The target is a protein-disulfide reductase DsbD family protein from Echinicola.

Target sequence: MRFWKKISLGCLALLLLSSNTVQEKHWLTFFSKEINLNVNSEFIELVFHIDPEMHIQANRVKDPNLIPTKISIDWPAKLEVSPPQYPNYKILRLKGSEEGLQVYTGKLLVKYPLGKPTAGVYRIEGDILYQACNEYKCFFPRTLNFSFLLNIE

Starting minibinder sequence: MKKRKVELLLDDGSEVLLSPVNPSPREIGDKIYYIISFKAKIRTPDGKEQEWIAYPYLTEEPDISEEELNKLIMDAVKDLSEALGKKITIKNFL

Computed backbone of the complex, before any changes:
Amino acid sequence: MRFWKKISLGCLALLLLSSNTVQEKHWLTFFSKEINLNVNSEFIELVFHIDPEMHIQANRVKDPNLIPTKISIDWPAKLEVSPPQYPNYKILRLKGSEEGLQVYTGKLLVKYPLGKPTAGVYRIEGDILYQACNEYKCFFPRTLNFSFLLNIE
Amino acid sequence: MKKRKVELLLDDGSEVLLSPVNPSPREIGDKIYYIISFKAKIRTPDGKEQEWIAYPYLTEEPDISEEELNKLIMDAVKDLSEALGKKITIKNFL
Repeated sequence: MRFWKKISLGCLALLLLSSNTVQEKHWLTFFSKEINLNVNSEFIELVFHIDPEMHIQANRVKDPNLIPTKISIDWPAKLEVSPPQYPNYKILRLKGSEEGLQVYTGKLLVKYPLGKPTAGVYRIEGDILYQACNEYKCFFPRTLNFSFLLNIE
Repeated sequence: MKKRKVELLLDDGSEVLLSPVNPSPREIGDKIYYIISFKAKIRTPDGKEQEWIAYPYLTEEPDISEEELNKLIMDAVKDLSEALGKKITIKNFL
């Protein structure tokens, strides 16, 4: 009887202690966790998914109070990577006096032009700053950290 | 609209000044709503600063009550906590 009570209390206390931190809430998910290229490949492609019912600002915005999407990546010195090519934004028009918003929804595919690479396995880290909105409100900006394995043969 | 600044402390020692911004009108369907925005001025313990703005609430009234403003402040604090992944303590209302 003695060990049963201690074991139960100990397990519960550990679970409560491990849940003591606030977790970040995101509406964006990184999908390109492993990328397989060869030395003739011309692009590195990163794929993110935006939650249904949400949109994020495009990489440029007209309203100075909105935060544009910005990806920052720690590229290895051996790789020659050019600035990203973002996809075309959508226009989200709201009824009233405001101009349409430049946004991304659903799948976000971002292409990085790649100079002739050295073959190898690269572990790459980055982050994406984004501001998500639903139909009714925009939330404070989030930074999603991500990493991926780049295999160049 | 009454303006009420709130001083916040994050569990990493960062300080935040949360300030309401004047409402902006928006037409949705047949109705006009007003967007209540919050500005968060964030200072980390090493002295680095940044500033964020969020639009956490739509209202049909251009002048909201103190009770409604307090509710919006608490919603903004929750959003900020979830954006940073940190616990927040309200230190002062100014």

All structures and outcomes described here are predictions from a structural model, and none has been checked by experiment.

The first mutant of the binder is I53→W + A83→N. Strand residue I53 rests against target N65 and makes a backbone hydrogen bond to target Q131, while helix residue A83 touches target R142. The pair comes out far behind the starting design in the prediction. No reliable binding arrangement emerges, so contacts cannot show which larger side chain is responsible.

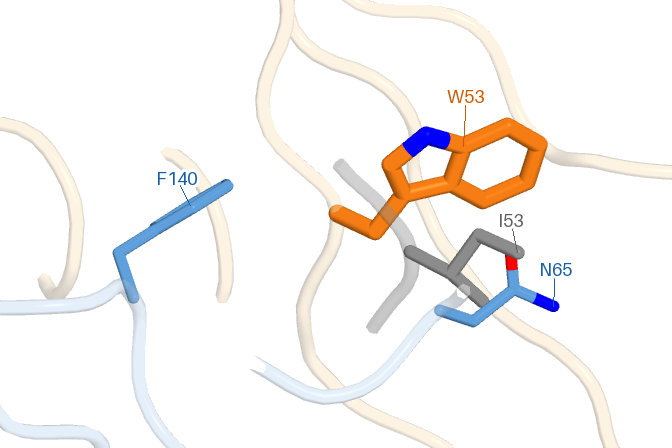
I53→W near target N65 and F140, with the old side chain gray, the new one orange and target residues blue. In every panel, a dashed line is a polar contact in that particular model; the description keeps to bonds found in a majority of the models.

S19→E + D79→E pairs a strand position outside the interface with a well-connected helix position. D79 lies against target F139 and F140, hydrogen-bonds to the F140 backbone and forms a salt bridge with target R142. This mutant is predicted to bind more weakly. E79 keeps all those interactions and E19 gains none, leaving the decline unexplained.

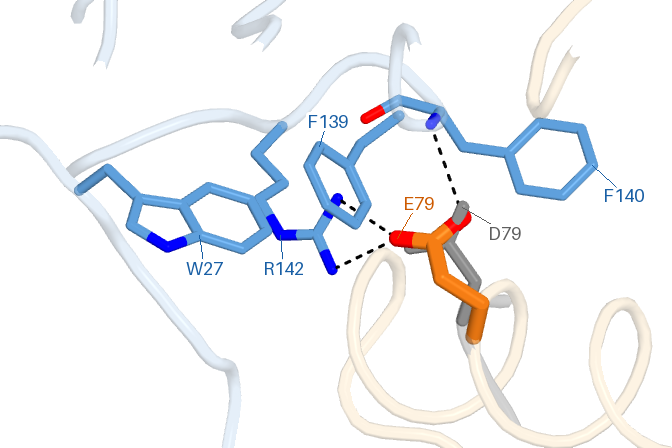
D79→E with target W27, F139, F140 and R142.

In N22→D + W52→F, loop residue N22 has no lasting contact, whereas strand residue W52 covers target F140 and P141. The change is predicted to destabilize the complex. F52 still reaches both, but binder I53 loses its bond to target Q131, and binder A54 parts from target F139. The larger tryptophan ring may help seat this strand.

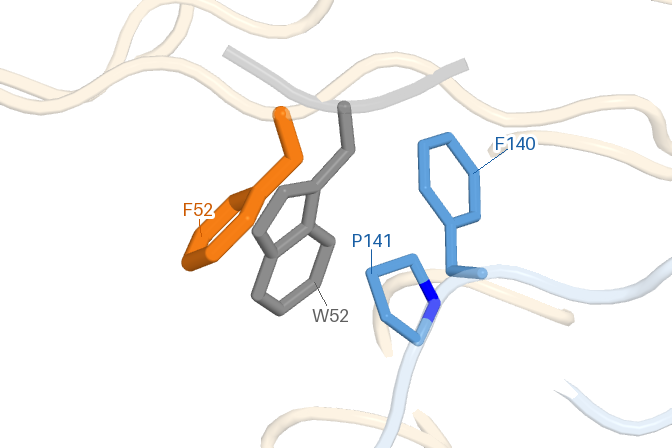
W52→F beside target F140 and P141.

D79→E + K86→L lengthens the acid facing target F139, F140 and R142, and replaces a loop lysine that grazes target V22. It falls behind in the prediction. E79 retains the salt bridge but loses the hydrogen bond to F140, perhaps because the longer side chain fits less neatly. Binder R26 gains contacts with target G96 and Y136, while binder Y55 and E82 stop packing against target L66 and K25, respectively.

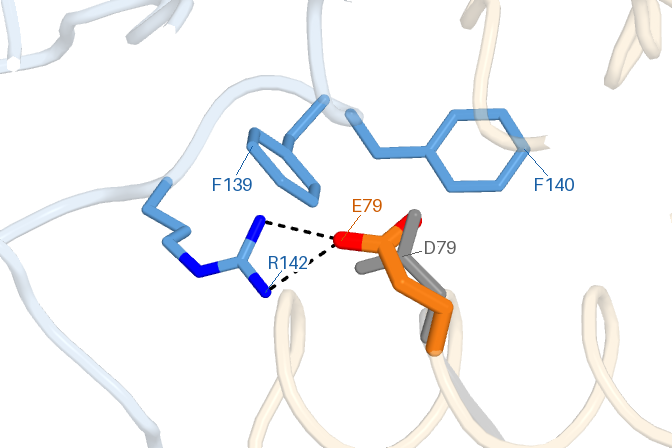
D79→E with target F139, F140 and R142, the old binder overlaid on the new pose.

R26→Y + G85→T alters a strand arginine lying on target L94 and a loop glycine skimming target V22, Q23 and E24. Predicted binding is much weaker. Y26 stays on L94, T85 meets E24, and binder I28 and E82 gain contacts with target K95 and R142. However, E82 loses its backbone pairing with target K25, and binder L58 leaves target Y136. The loop may need the backbone freedom of glycine.

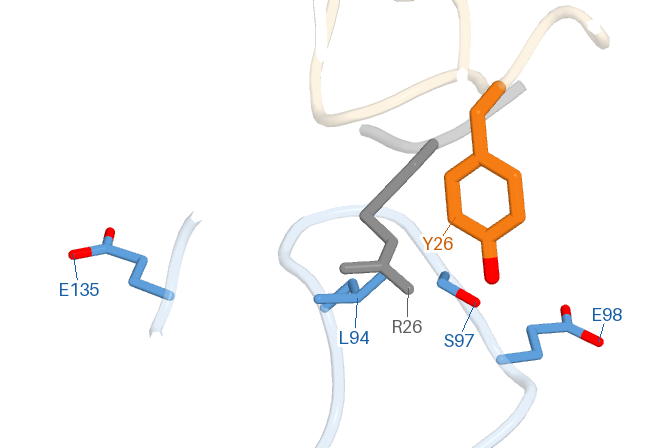
R26→Y with target L94, S97, E98 and E135.

I53→Y + Y55→D changes the residue contacting target N65 and Q131, along with a loop tyrosine that touches target L66 and C138 and pairs with the C138 backbone. The mutant comes out ahead in the prediction and becomes the best design so far, so both mutations carry forward. Y53 preserves the isoleucine's contacts, and D55 keeps only the backbone bond. The ring at 55 thus seems dispensable, though no new contact explains the gain and neither mutation can be credited alone.

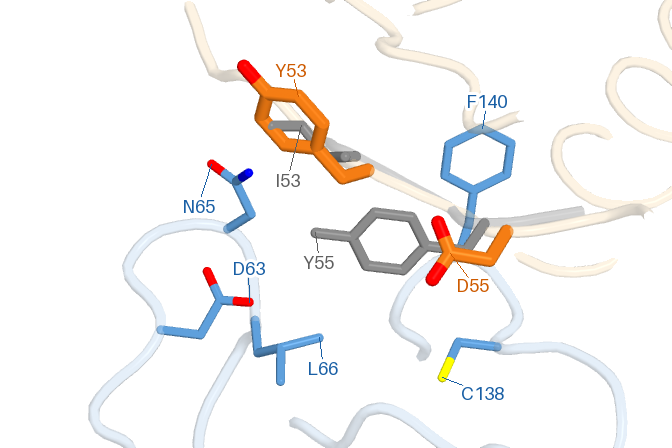
I53→Y + Y55→D among target D63, N65, L66, C138 and F140.

D79→K + K86→Y reverses the charge paired with target R142 and puts a ring where lysine brushes target V22. The combination is predicted to be severely damaging. The binder docks differently, with K79 hydrogen-bonding to target Q23 and Y86 making no persistent contact. Repulsion from R142 is a plausible cause.

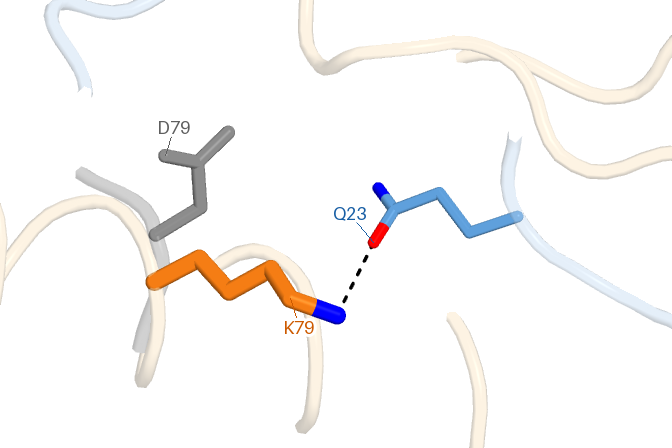
D79→K with target Q23, the old binder overlaid on the new pose.

W52→I + A54→F redistributes bulk along the strand, where W52 contacts target F140 and P141 and A54 contacts target F139 and F140. It is predicted to bind far more weakly. The binder shifts, both new residues touch only F140, and binder Y53 loses its bond to target Q131. F140 also trades binder A40 for binder A83, suggesting that the pocket around its ring is reshaped.

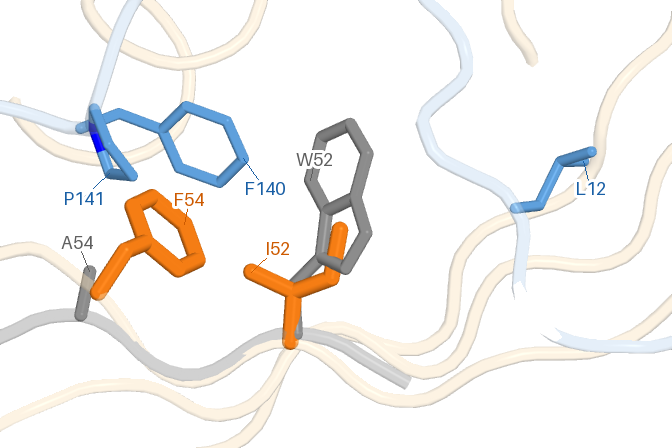
W52→I + A54→F with target L12, F140 and P141, the old binder overlaid on the new pose.

G85→R + K86→A replaces two loop residues that lightly touch target V22, with G85 also near target Q23 and E24. The prediction puts it far behind. In a different docking arrangement, R85 lies near the like charge of target K70 and A86 has no stable partner. Losing the glycine may again disturb the loop.

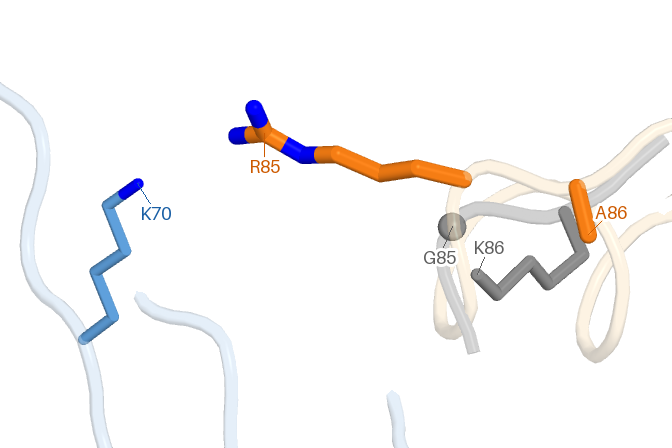
G85→R + K86→A with target K70, the old binder overlaid on the new pose.

A40→N + L58→M changes strand residues resting on target F140 and Y136, respectively. It is predicted to destabilize the complex greatly. N40 still touches F140, but the binder shifts and M58 disengages. Binder Y53 loses target N65 and Q131, and binder A54 loses target F139. Asparagine may be too large or polar beside the F140 ring.

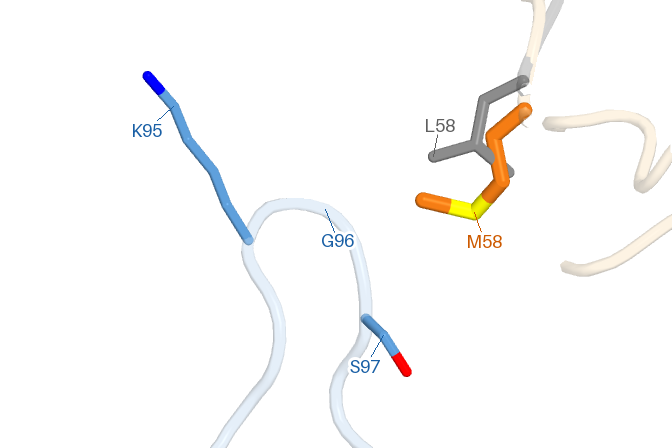
L58→M with target K95, G96 and S97, the old binder overlaid on the new pose.

A40→I + D55→Y enlarges the alanine against target F140 and restores tyrosine where the backbone pairs with target C138. This comes out far behind the best design so far in the prediction. I40 keeps F140 and Y55 adds packing against C138, but binder A54 loses target F139. Since the starting design accommodates Y55, crowding at 40 is a reasonable suspect, although the reversion may contribute.

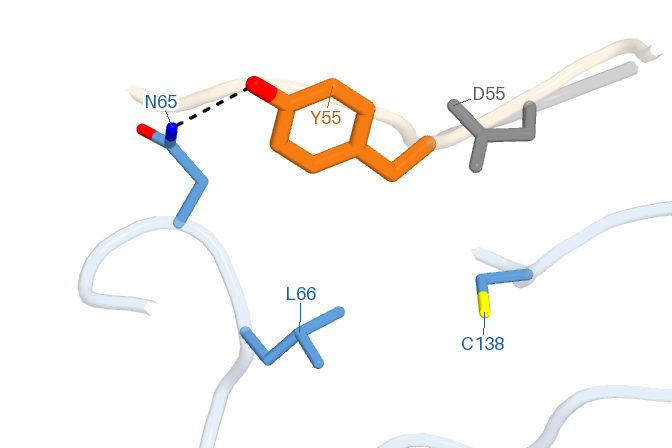
D55→Y near target N65, L66 and C138.

In E27→S + L80→M, strand residue E27 only grazes target K95, while helix residue L80 sits against target F140. Weaker binding is predicted. S27 brushes target G96 and M80 retains F140, so the contacts offer little explanation.

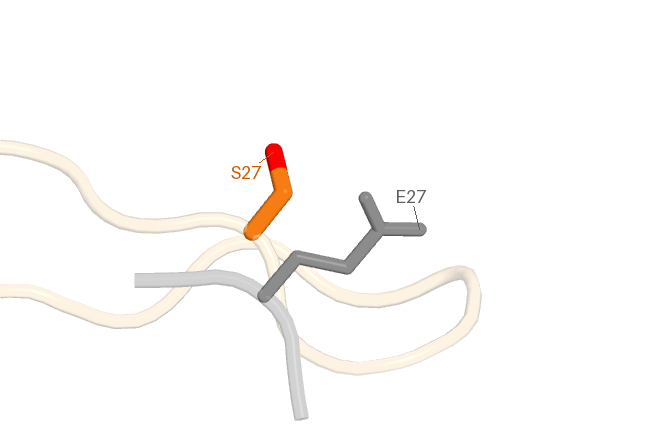
E27→S, with no target residue close enough to draw.

D79→E + K86→H again extends the acid beside target F139, F140 and R142, now with histidine replacing the lysine near target V22. The pair is predicted to be damaging. The binder adopts another orientation, in which E79 keeps the salt bridge but exchanges both phenylalanines for a hydrogen bond to target Q23, and H86 has no lasting contact. Glutamate has now trailed with three different partners, which suggests that aspartate's shorter reach matters.

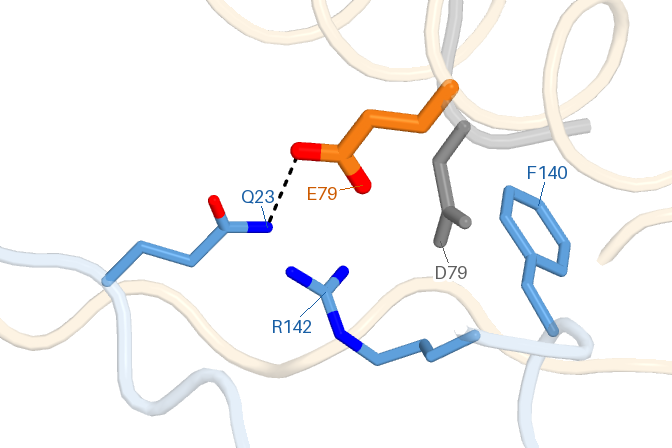
D79→E with target Q23, F140 and R142, the old binder overlaid on the new pose.

A54→L + D55→E enlarges both the residue against target F139 and F140 and its neighbor bonded to target C138. The complex is predicted to be strongly destabilized. Those contacts survive, but the binder moves. As with phenylalanine, leucine may exceed the room available at 54.

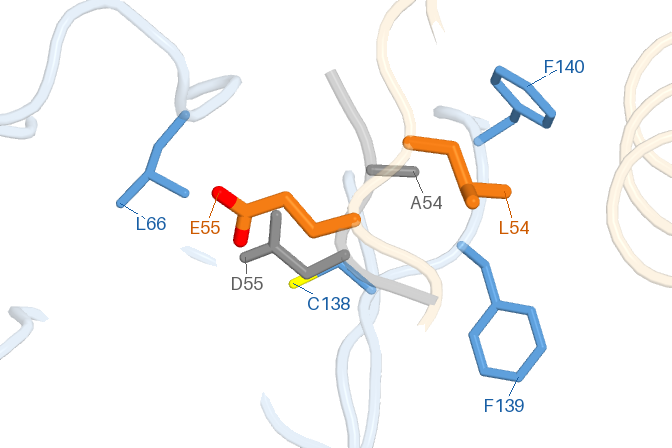
A54→L + D55→E with target L66, C138, F139 and F140.

Y57→L + A83→S replaces a strand tyrosine without lasting target contact and adds a hydroxyl to the alanine touching target R142. The mutant is predicted to bind more tightly, and both mutations join the best design so far. S83 keeps R142 and hydrogen-bonds to the backbone of target P141. L57 brushes target Y136, and binder D55 now also nestles against target C138. Serine probably supplies a hydrogen bond without much added bulk, though L57 may share the credit.

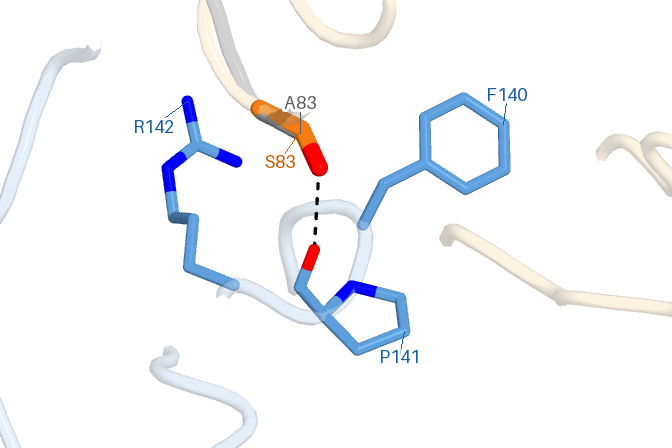
A83→S with target F140, P141 and R142.

A40→S + D79→A adds a hydroxyl beside target F140 and removes the carboxylate that engages the F140 backbone and target R142. Much weaker binding is predicted. The binder settles differently, with S40 still on F140 but A79 out of contact. Loss of the acid is the likelier cause, in line with the other replacements at 79.

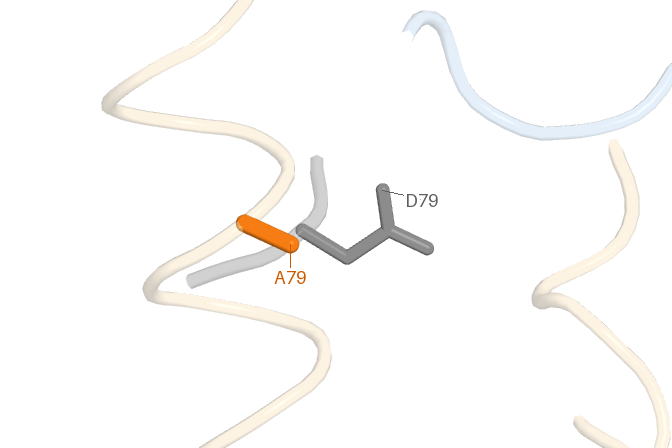
D79→A, the old binder overlaid on the new pose, with no target residue close enough to draw.

G29→D + A54→G changes a loop glycine skimming target K95 and G96 and removes the methyl group against target F139 and F140. It is predicted to be highly damaging, and no dependable complex is available to inspect. Glycine may leave a gap or loosen the strand, which would make alanine a close fit between too little bulk and too much.

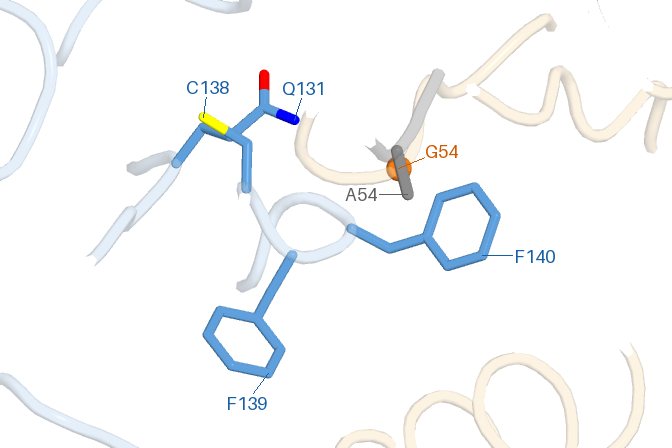
A54→G with target Q131, C138, F139 and F140, the mutant overlaid on the earlier design's pose.

Y53→H + S83→D alters the residue contacting target N65 and Q131 and the serine contacting target P141 and R142. It lands far behind in the prediction, with a placement too uncertain to reveal contacts. Aspartate cannot donate serine's hydrogen bond and, like asparagine, may be too large. Both of those replacements come with a mutation at 53, however, so the cause remains open.

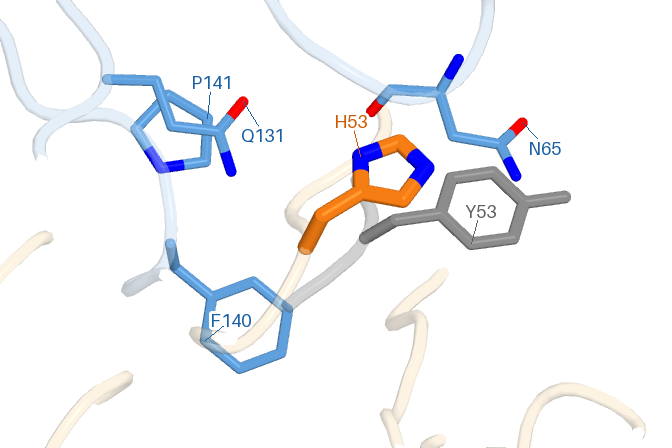
Y53→H with target N65, Q131, F140 and P141, the mutant overlaid on the earlier design's pose.

The best design overall carries I53→Y + Y55→D + Y57→L + A83→S. It comes out ahead of the starting design in the prediction, with a confidently modelled interface.

Final sequence: MKKRKVELLLDDGSEVLLSPVNPSPREIGDKIYYIISFKAKIRTPDGKEQEWYADPLLTEEPDISEEELNKLIMDAVKDLSESLGKKITIKNFL

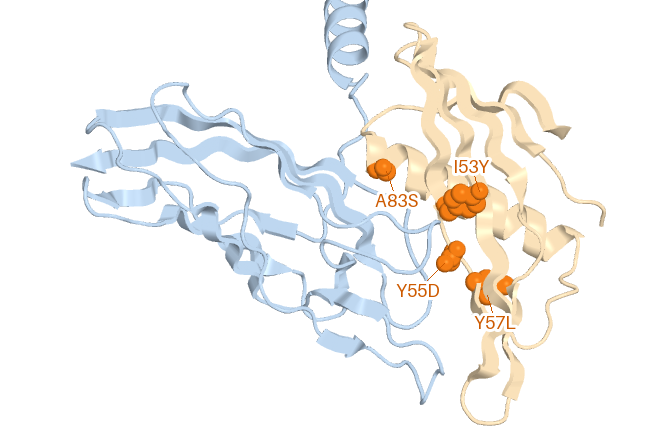
The whole final complex, with the target pale blue, the binder pale orange and side chains that differ from the start as orange spheres.

The predictions favor a binder that fits closely around the target segment from C138 to R142, especially F140. That ring is surrounded by small alanines at binder positions 40 and 54, a broad tryptophan at 52 and leucine at 80. On the binder helix, aspartate is preferred at 79 to engage both the F140 backbone and R142, and serine suits 83 as a small donor to the target P141 backbone. Binder Y53 and D55, favored as a pair, maintain backbone hydrogen bonds to target Q131 and C138, while L57 is favored together with S83. At the edges, binder I28 meets target L94 and K95, binder E82 pairs with target K25, and binder K87 touches target V22.

The predictions argue against replacing binder D79, even with glutamate, against resizing A40 or A54, and against shrinking W52, giving up G85 or placing asparagine or aspartate at 83. Because every mutant changes two residues, these preferences are inferences, firmest where several different mutants agree.